# Reshaping a minibinder against a bacterial acyltransferase

The target is a bacterial acyltransferase, with this sequence: MWLPFYYIRLLWGKAIIKCFGKNIYLSRNIAFLNPRNISIGNNCVLNSGIILDGRGAALRIGNNVDIAQDVNVWTQEHDTMSCDHRLHSAAVIINANVWIASRAIILPGVTIGEGAVIAAGAVVTKNVEPFSIVAGVPAKKIGMRNDNLNYILNYKPFFE

The starting design is an 84-residue minibinder: GEISLDELERLLRRLLDDFPGDDLEVRFSFSPPPPPFPSPGTPVFSASDDNGKDALHIYKDDDEIVLYHKDGDDTEVFRIRRLR

Predicted structure:
Amino acid sequence: MWLPFYYIRLLWGKAIIKCFGKNIYLSRNIAFLNPRNISIGNNCVLNSGIILDGRGAALRIGNNVDIAQDVNVWTQEHDTMSCDHRLHSAAVIINANVWIASRAIILPGVTIGEGAVIAAGAVVTKNVEPFSIVAGVPAKKIGMRNDNLNYILNYKPFFE
Amino acid sequence: GEISLDELERLLRRLLDDFPGDDLEVRFSFSPPPPPFPSPGTPVFSASDDNGKDALHIYKDDDEIVLYHKDGDDTEVFRIRRLR
């Protein structure tokens, strides 16, 4: 019996990530930078093309987090606004029940509060309040999430 | 040959022991990447079906581990390399 691609991705994720929770969906074309400094909780959905960076400091992702395609999460960055080679490093914490929409960028040092929503294309430079919705560049609060967060993410594609 | 997931996981962890966890990049690249650098020759793990439709090859040298996984016409490449 031959192995679907999905099971190989899970096997590698389990082997390389410091803490790898249960019921995690790992899609294609994901990059992990220094994965032994990354922790991912239960019931997370990690869509295609994302970059998760544990180089600068710890990256902690809580339970029931949905990260959409092409999201970048940085714990280290080169200062592209200067000519020197300095690195800015700080931990990122993504709390439970957070939803990060497509192509958002999370910068070093950000804590995203439980249940928050990061809108598509947002660049998050500062902490995000629990249950808030933020958007834009730089991201600003635009609303509150008033939904009950009783759902559990459970995406298990058969042949991916 | 039948692939044992437990044996494959133990092999992968053993291979990772040569790559301590600093400044590593791990990428999953779905089909079909060009071969971007020379294969180190003989793979450290190789399995295929009789028709060559399904195959799994793992290569390792001092700088990287590369897993080529073919499933019919599709290929996924998993690569661990030093970022330095």
């Amino acid at each position: 019996m031959w192995l679907p691609f999905y099971y190989i991705r899970l096997l590698w994720g389990k082997a390389i990530i410091k803490c790898f929770g249960k019921n995690i969906y790992l899609s294609r074309n994901i990059a992990f930078l220094n994965p032994r400094n990354i922790s991912i909780g239960n019931n997370c959905v990690l869509n295609s093309g994302i970059i998760l960076d544990g180089r600068g400091a710890a990256l902690r992702i809580g339970n029931n987090v949905d990260i959409a395609q092409d999201v970048n999460v940085w714990t280290q960055e080169h200062d592209t606004m200067s000519c020197d080679h300095r690195l800015h490093s700080a931990a990122v914490i993504i709390n439970a029940n957070v939803w990060i929409a497509s192509r958002a960028i999370i910068l070093p040092g950000v804590t995203i509060g439980e249940g928050a929503v990061i809108a598509a294309g947002a660049v998050v430079t500062k902490n995000v309040e629990p249950f808030s919705i933020v958007a834009g560049v730089p991201a600003k609060k635009i609303g509150m999430r008033n939904d009950n967060l009783n759902y559990i993410l459970n995406y298990k594609p058969f042949f991916e | 040959g039948e692939i044992s997931l437990d044996e494959l996981e133990r092999l992968l962890r053993r291979l990772l022991d040569d790559f301590p966890g600093d400044d590593l990049e791990v990428r999953f690249s779905f089909s079909p990447p060009p071969p971007p650098f020379p294969s180190p020759g003989t793979p450290v793990f190789s399995a295929s079906d009789d028709n060559g439709k399904d195959a799994l090859h793992i290569y390792k040298d001092d700088d990287e581990i590369v897993l080529y996984h073919k499933d019919g016409d599709d290929t996924e490449v998993f690569r661990i390399r030093r970022l330095r």

Every structure and every effect on binding described here comes from computation, with no experimental measurement behind it.

## The binder's first helix and the sheet beside it

The first design makes two changes, E9Y and E25P. Binder E9, in the first helix, lies against target L11 and K14 and forms a salt bridge with the lysine. Binder E25, in the first strand, rests on target L33.

The result is a poorer predicted binder than the start, which stays the running best. The complex cannot be modelled reliably, so the new contacts are unknown. Tyrosine cannot form the salt bridge, and proline tends to distort a strand. That could matter here because the neighbouring binder residues L24 and V26 hydrogen-bond to the target's backbone. Either change could be responsible.

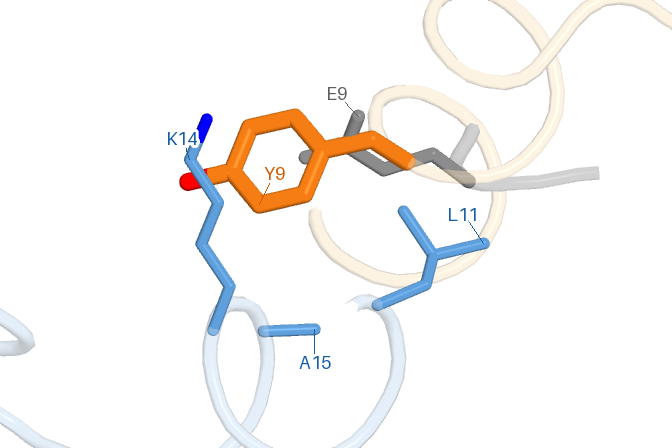
E9Y near target L11, K14 and A15, with the old side chain in gray, the new one in orange and the target's residues in blue. The close-ups each come from a single predicted structure, whose polar contacts are dashed; the description keeps to bonds found in a majority of the models.

Next come L5I and E76A. Binder L5, in the helix, touches target L3. Binder E76, in the fifth strand, lies against target F5 and R9 and forms a salt bridge with the arginine.

Together these changes are expected to reduce affinity, and both are dropped. No dependable structure emerges. Alanine has neither the reach nor the charge to pair with target R9, which is a plausible cause, though the branched isoleucine may also suit the helix less well than leucine.

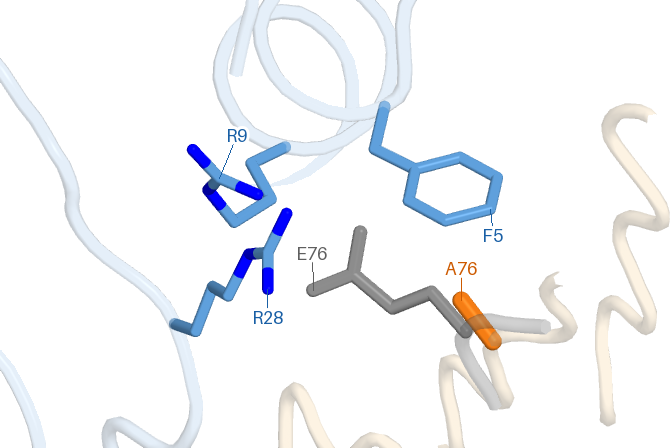
E76A, shown with target F5, R9 and R28.

The following design combines L8H with D74G. Binder L8 sits in the helix against target L11, while binder D74 meets target F5 from the fifth strand.

Predicted binding is essentially unchanged, so the start remains the running best. Binder H8 keeps the contact with target L11, reaches L3 and hydrogen-bonds to W12, whereas G74 only grazes F5. Nearby, binder E2 picks up target M1, but binder I3 loses target W2 and L3. Gains and losses may cancel, and an added hydrogen bond does not by itself guarantee a better prediction.

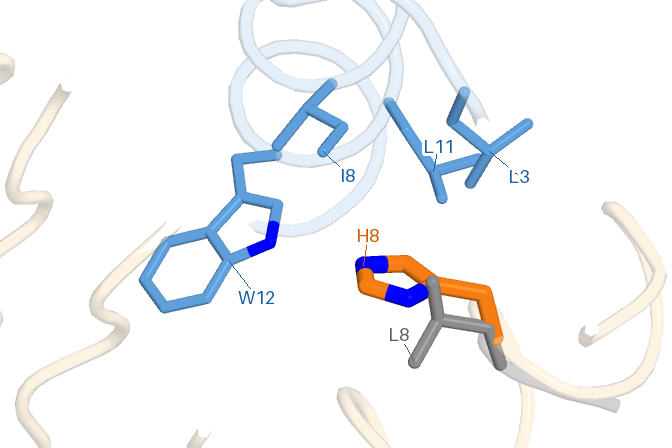
L8H among target L3, I8, L11 and W12.

## The strand that pairs with the target

L24M and F28K both alter the binder's first strand. Binder L24 makes a backbone hydrogen bond with target N34. Binder F28 pairs through its backbone with target N29 and I30, and its ring nestles against R9, W12 and F32.

This design comes out behind in the prediction and is set aside. Its binding position is too uncertain to read contacts from. The likelier culprit is lysine, which replaces an aromatic ring with a positive charge in largely nonpolar surroundings, close to the target's own positive R9. A contribution from the methionine cannot be excluded.

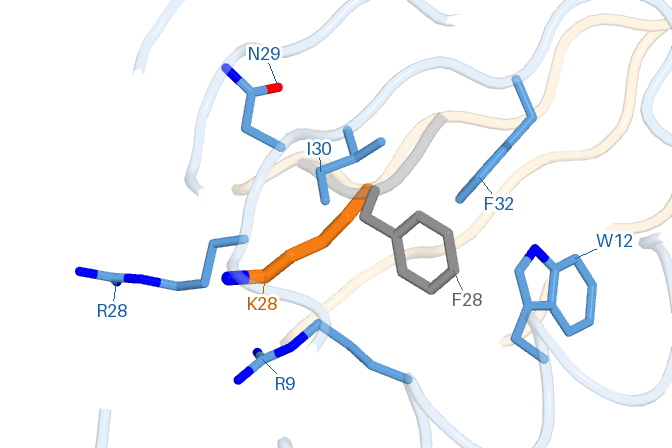
F28K with target R9, W12, N29, I30 and F32 around it.

Another design pairs L24F with L56R. Binder L24 again contributes its backbone bond to target N34, and binder L56, in the third strand, just brushes target W2.

The pair is predicted to destabilize the complex, leaving the start in place. There is no trustworthy model of the new interface. Arginine may fit badly where a nonpolar leucine was, or phenylalanine may crowd the end of the paired strand. Both replacements of binder L24 come with another change, so its own tolerance remains unclear.

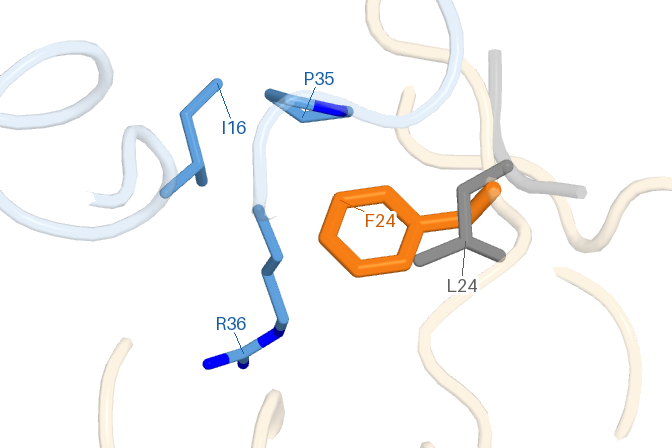
L24F beside target I16, P35 and R36.

## Around target W12, A15 and W2

L12I and L67Q approach the same target tryptophan from different parts of the binder. Binder L12, in the helix, contacts target L11 and W12. Binder L67, in the fourth strand, contacts target I8 and W12.

This is a better predicted binder, and it becomes the running best with both changes. Binder I12 keeps W12 but gives up L11. Binder Q67 gives up I8, stays against W12 and now hydrogen-bonds to it. Although tryptophan is mostly nonpolar, its ring NH can donate a hydrogen bond, and glutamine offers an acceptor. That pairing may explain the gain, but this design alone cannot separate the two changes.

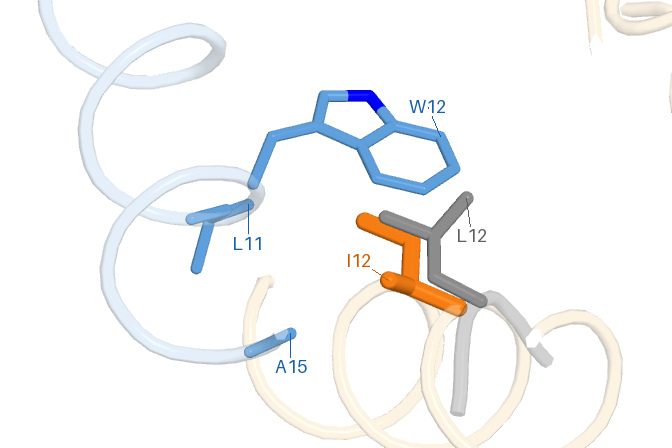
L12I next to target L11, W12 and A15.

R13Y is then made by itself. In the running best, binder R13 reaches from the helix to make only glancing contact with target K14 and A15.

The change is expected to enhance affinity and is carried forward. Binder Y13 settles against target A15, although binder F28 loses a contact with target L26. An alanine leaves room for a flat ring to lie on the target's helix, probably more steadily than a flexible arginine can. Removing a positive charge near target K14 may also help.

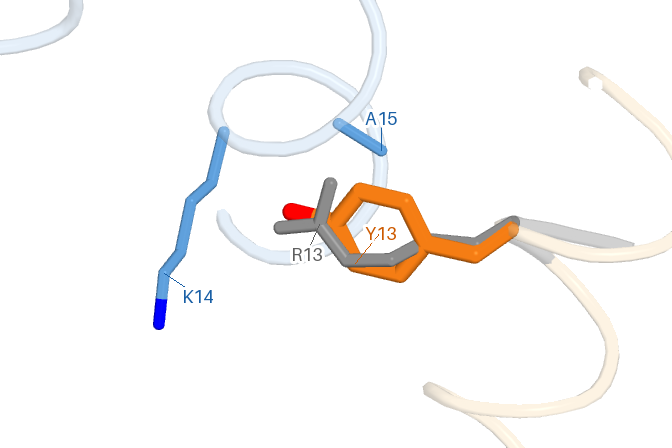
R13Y alongside target K14 and A15.

D49S changes a binder loop, where the aspartate touches target W2.

The prediction hardly moves, and the running best keeps D49. The shorter serine makes no consistent contact with the target, and binder D71 loses its contact with target M1. These contacts at the target's very N-terminus appear to contribute little.

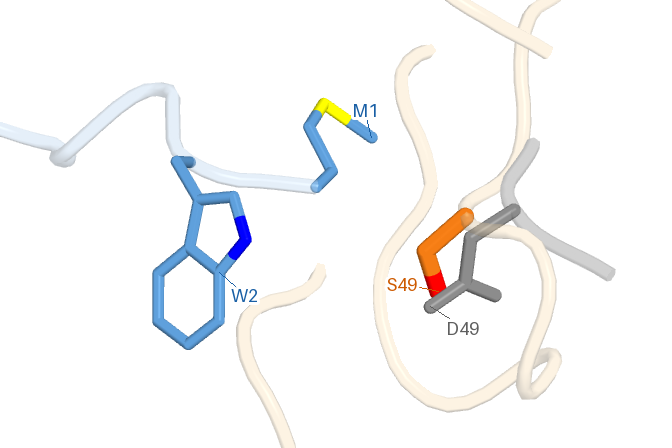
D49S near target M1 and W2.

Y13W returns to the binder's helix, replacing the tyrosine that lies on target A15.

The two designs come out about level in the prediction, so Y13 stays. Binder W13 covers the same alanine. Elsewhere, binder I80 gains target I16, while binder I3 loses target W2 and L3 and binder F30 loses its backbone bond to target N29. With both rings doing similarly, the position seems to favor an aromatic face without rewarding extra size.

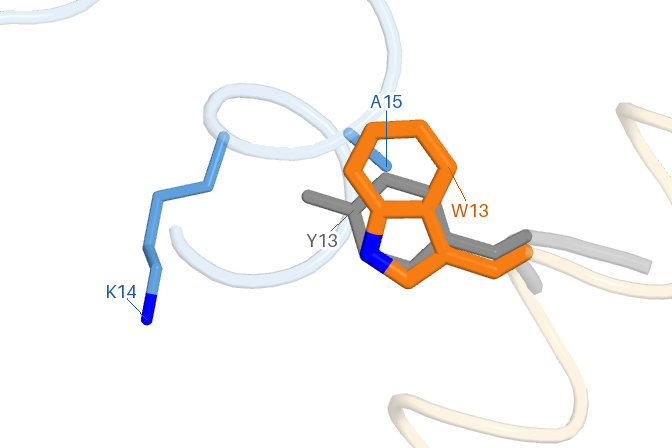
Y13W with target K14 and A15.

Q67L restores the original leucine in the binder's fourth strand, in place of the glutamine that touches and hydrogen-bonds to target W12.

The reversal is expected to hurt, and Q67 is retained. Leucine regains target I8 and still touches W12, but it cannot make the hydrogen bond. Because this change stands alone, it shows that the prediction prefers glutamine here, most likely because satisfying the tryptophan's NH is worth more than the extra nonpolar contact. Whether L12I helps in its own right remains unknown.

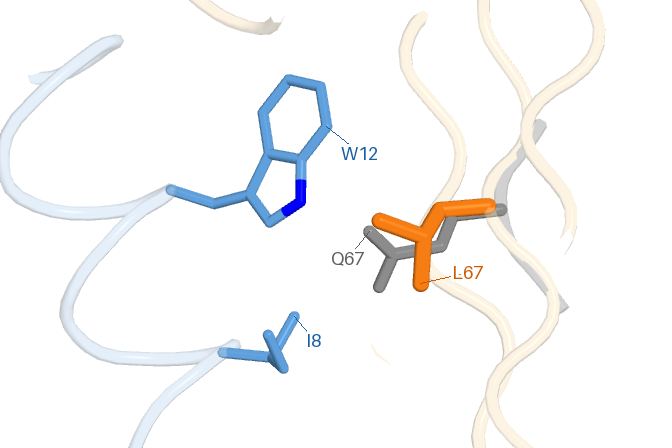
Q67L beside target I8 and W12.

The next design brings together D54N and F78I. Binder D54, in the third strand, touches target W2 and hydrogen-bonds to its backbone. Binder F78, in the fifth strand, lies against target W12.

These changes are predicted to stabilize the complex, and both enter the running best. Binder N54 stays on W2 without the hydrogen bond, and I78 stays on W12. Binder L56 gains target I8 and binder F28 regains target L26, while binder V26 loses side-chain contact with target F32 and binder D71 loses target M1. Isoleucine suits a strand, and its smaller size may let the sheet settle better around W12. The neutral asparagine might also be easier to shield from water than aspartate. Neither change can be given the credit alone.

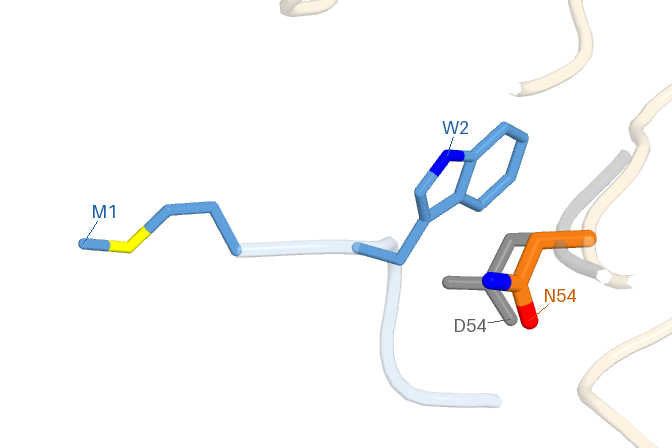
D54N near target M1 and W2.

## Along the target's N-terminal helices

L5W is tried together with E25N. In the running best, binder L5 only skims target L3, Y7, I8 and L11, and binder E25 rests on target L33.

The combination comes out behind in the prediction and is not kept. Binder W5 makes firmer contact with target L3 and I8, and N25 still touches L33. However, binder H69 loses both its contact with target L3 and its hydrogen bond to that residue's backbone, and binder L16 loses a backbone bond to target R36. The bulky tryptophan may displace the target's N-terminal segment, though the asparagine could share the blame.

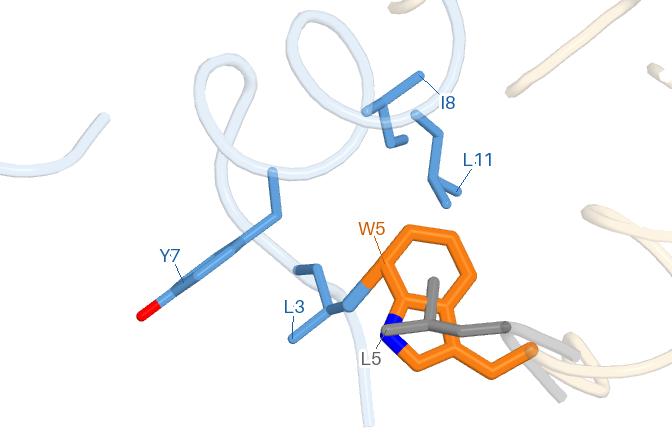
L5W among target L3, Y7, I8 and L11.

L5A and L56I follow. Binder L5 has the same light contacts as before, and binder L56 sits against target W2 and I8.

No clear effect on affinity is expected, and the running best stands. Binder A5 touches target L3 and Y7, while I56 preserves the leucine's contacts. Binder L16 again loses its bond to target R36, and binder F28 loses target L26. Binder H69 loses side-chain contact with target L3 but keeps the hydrogen bond. Position 5 apparently needs little bulk, and position 56 accepts a similar nonpolar residue.

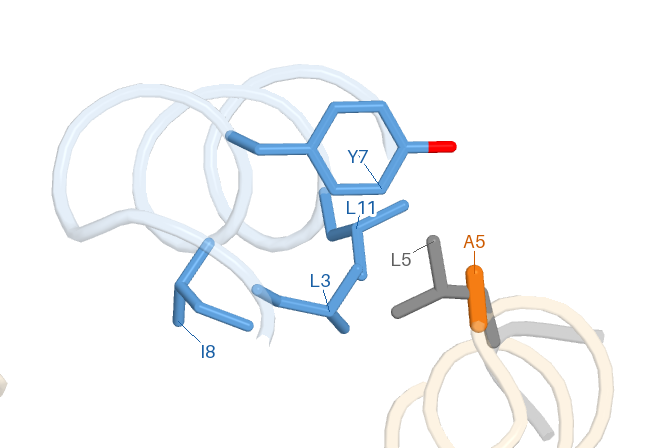
L5A, shown with target L3, Y7, I8 and L11.

L8K and L16D both fall in the binder's helix. Binder L8 lightly touches target I8 and L11. Binder L16 lies against target W12, A15 and I16 and makes a backbone hydrogen bond to R36.

This is a far poorer predicted binder, and it is discarded. No reliable bound arrangement is found. Both changes put charges on a face that meets nonpolar target residues, where shedding water would be costly. Aspartate is the stronger suspect, since it removes a well-embedded leucine and also disfavors helices. Position 8 accommodates histidine in an earlier design, but a charged lysine may be harder to house.

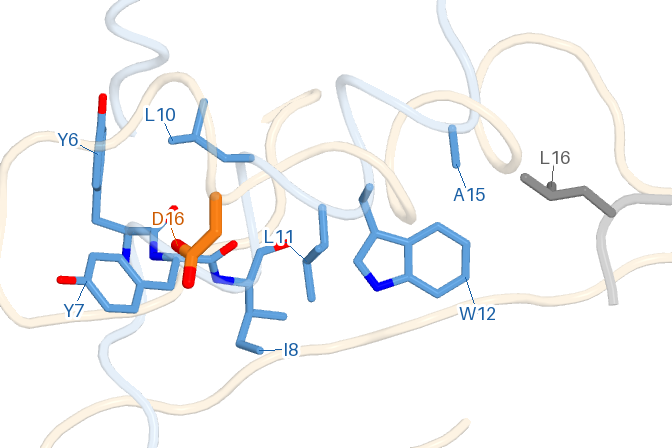
L16D, laid onto the earlier design's pose, with target residues including I8, L11, W12 and A15.

A55Y and I78W enlarge two side chains in the binder's sheet. Binder A55, in the third strand, is only just in reach of target W2, and binder I78 contacts target W12.

The pair is expected to reduce affinity sharply, so neither change is kept. Binder Y55 still only grazes W2, while W78 touches both W12 and I16. Binder F19 and D71 gain hydrogen bonds to the target, but binder F30 loses target F5 and binder L56 loses target I8. Crowding around W12 would fit with the earlier gain from a design that shrinks position 78. The tyrosine could also strain the binder's fold, and the contacts alone do not account for so large a drop.

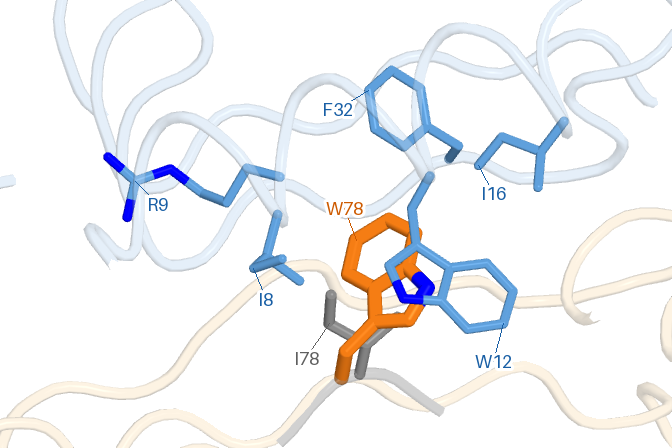
I78W with target I8, R9, W12, I16 and F32.

F30Y adds a hydroxyl group in the binder's first strand. Binder F30 lies against target F5 and R28 and makes a backbone hydrogen bond to N29.

The change is predicted to hurt, and F30 stays. Binder Y30 keeps all of those interactions. The only loss is the contact between binder H69 and target L3, which also disappears in the L5A and L56I design at no clear cost, so the contacts do not explain the result. Possibly the hydroxyl is partly buried without a partner.

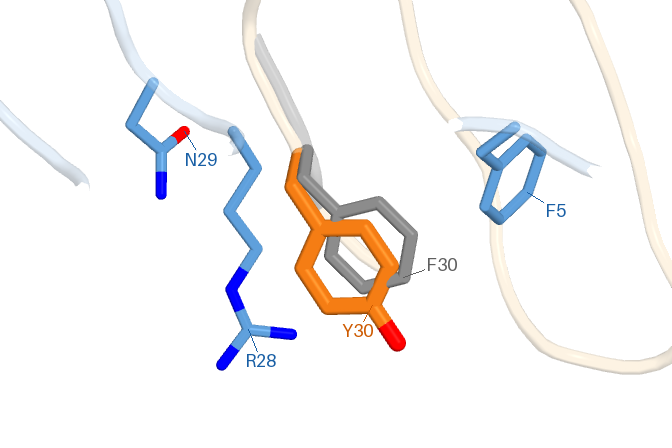
F30Y beside target F5, R28 and N29.

## The interface as a whole

The best design overall carries L12I, R13Y, D54N, L67Q and F78I. It is a far better predicted binder than the start, and its interface is modelled with confidence.

Its sequence is: GEISLDELERLIYRLLDDFPGDDLEVRFSFSPPPPPFPSPGTPVFSASDDNGKNALHIYKDDDEIVQYHKDGDDTEVIRIRRLR

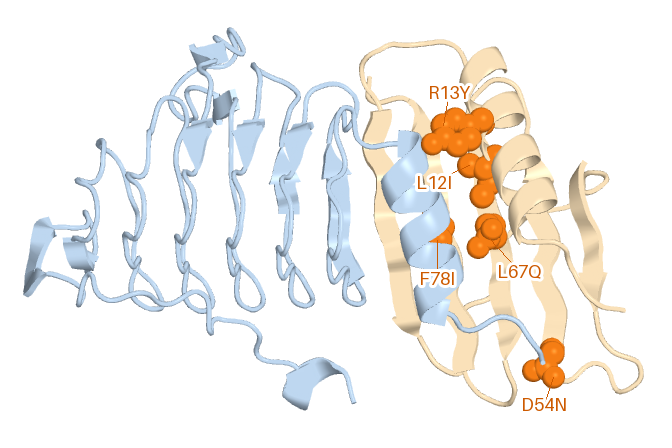
The whole final complex, with the target in pale blue, the binder in pale orange and the side chains that differ from the start as orange spheres.

The predictions favor a binder that surrounds target W12 with nonpolar side chains and gives its ring NH a partner. Binder I12, L16, F28, I78 and I80 supply the enclosure, and Q67 supplies the hydrogen bond. An aromatic residue at binder position 13 suits target A15, with tyrosine doing as well as tryptophan. The binder's first strand pairs with the target's backbone through positions 24, 26 and 28, and phenylalanine is preferred to tyrosine at position 30, next to target F5.

Toward the edges, the favored design keeps the salt bridges from binder E9 to target K14 and from binder E76 to target R9. It also keeps the bond from binder H69 to the backbone of target L3, with binder N54 and a nonpolar residue at position 56 against target W2.

The predictions argue against charges at nonpolar binder positions 8, 16, 28 and 56, proline in the pairing strand, and large rings at positions 5, 55 and 78. These cautions, like the case for the salt bridges, rest on paired changes, so they are less certain than the preferences at positions 13, 30 and 67.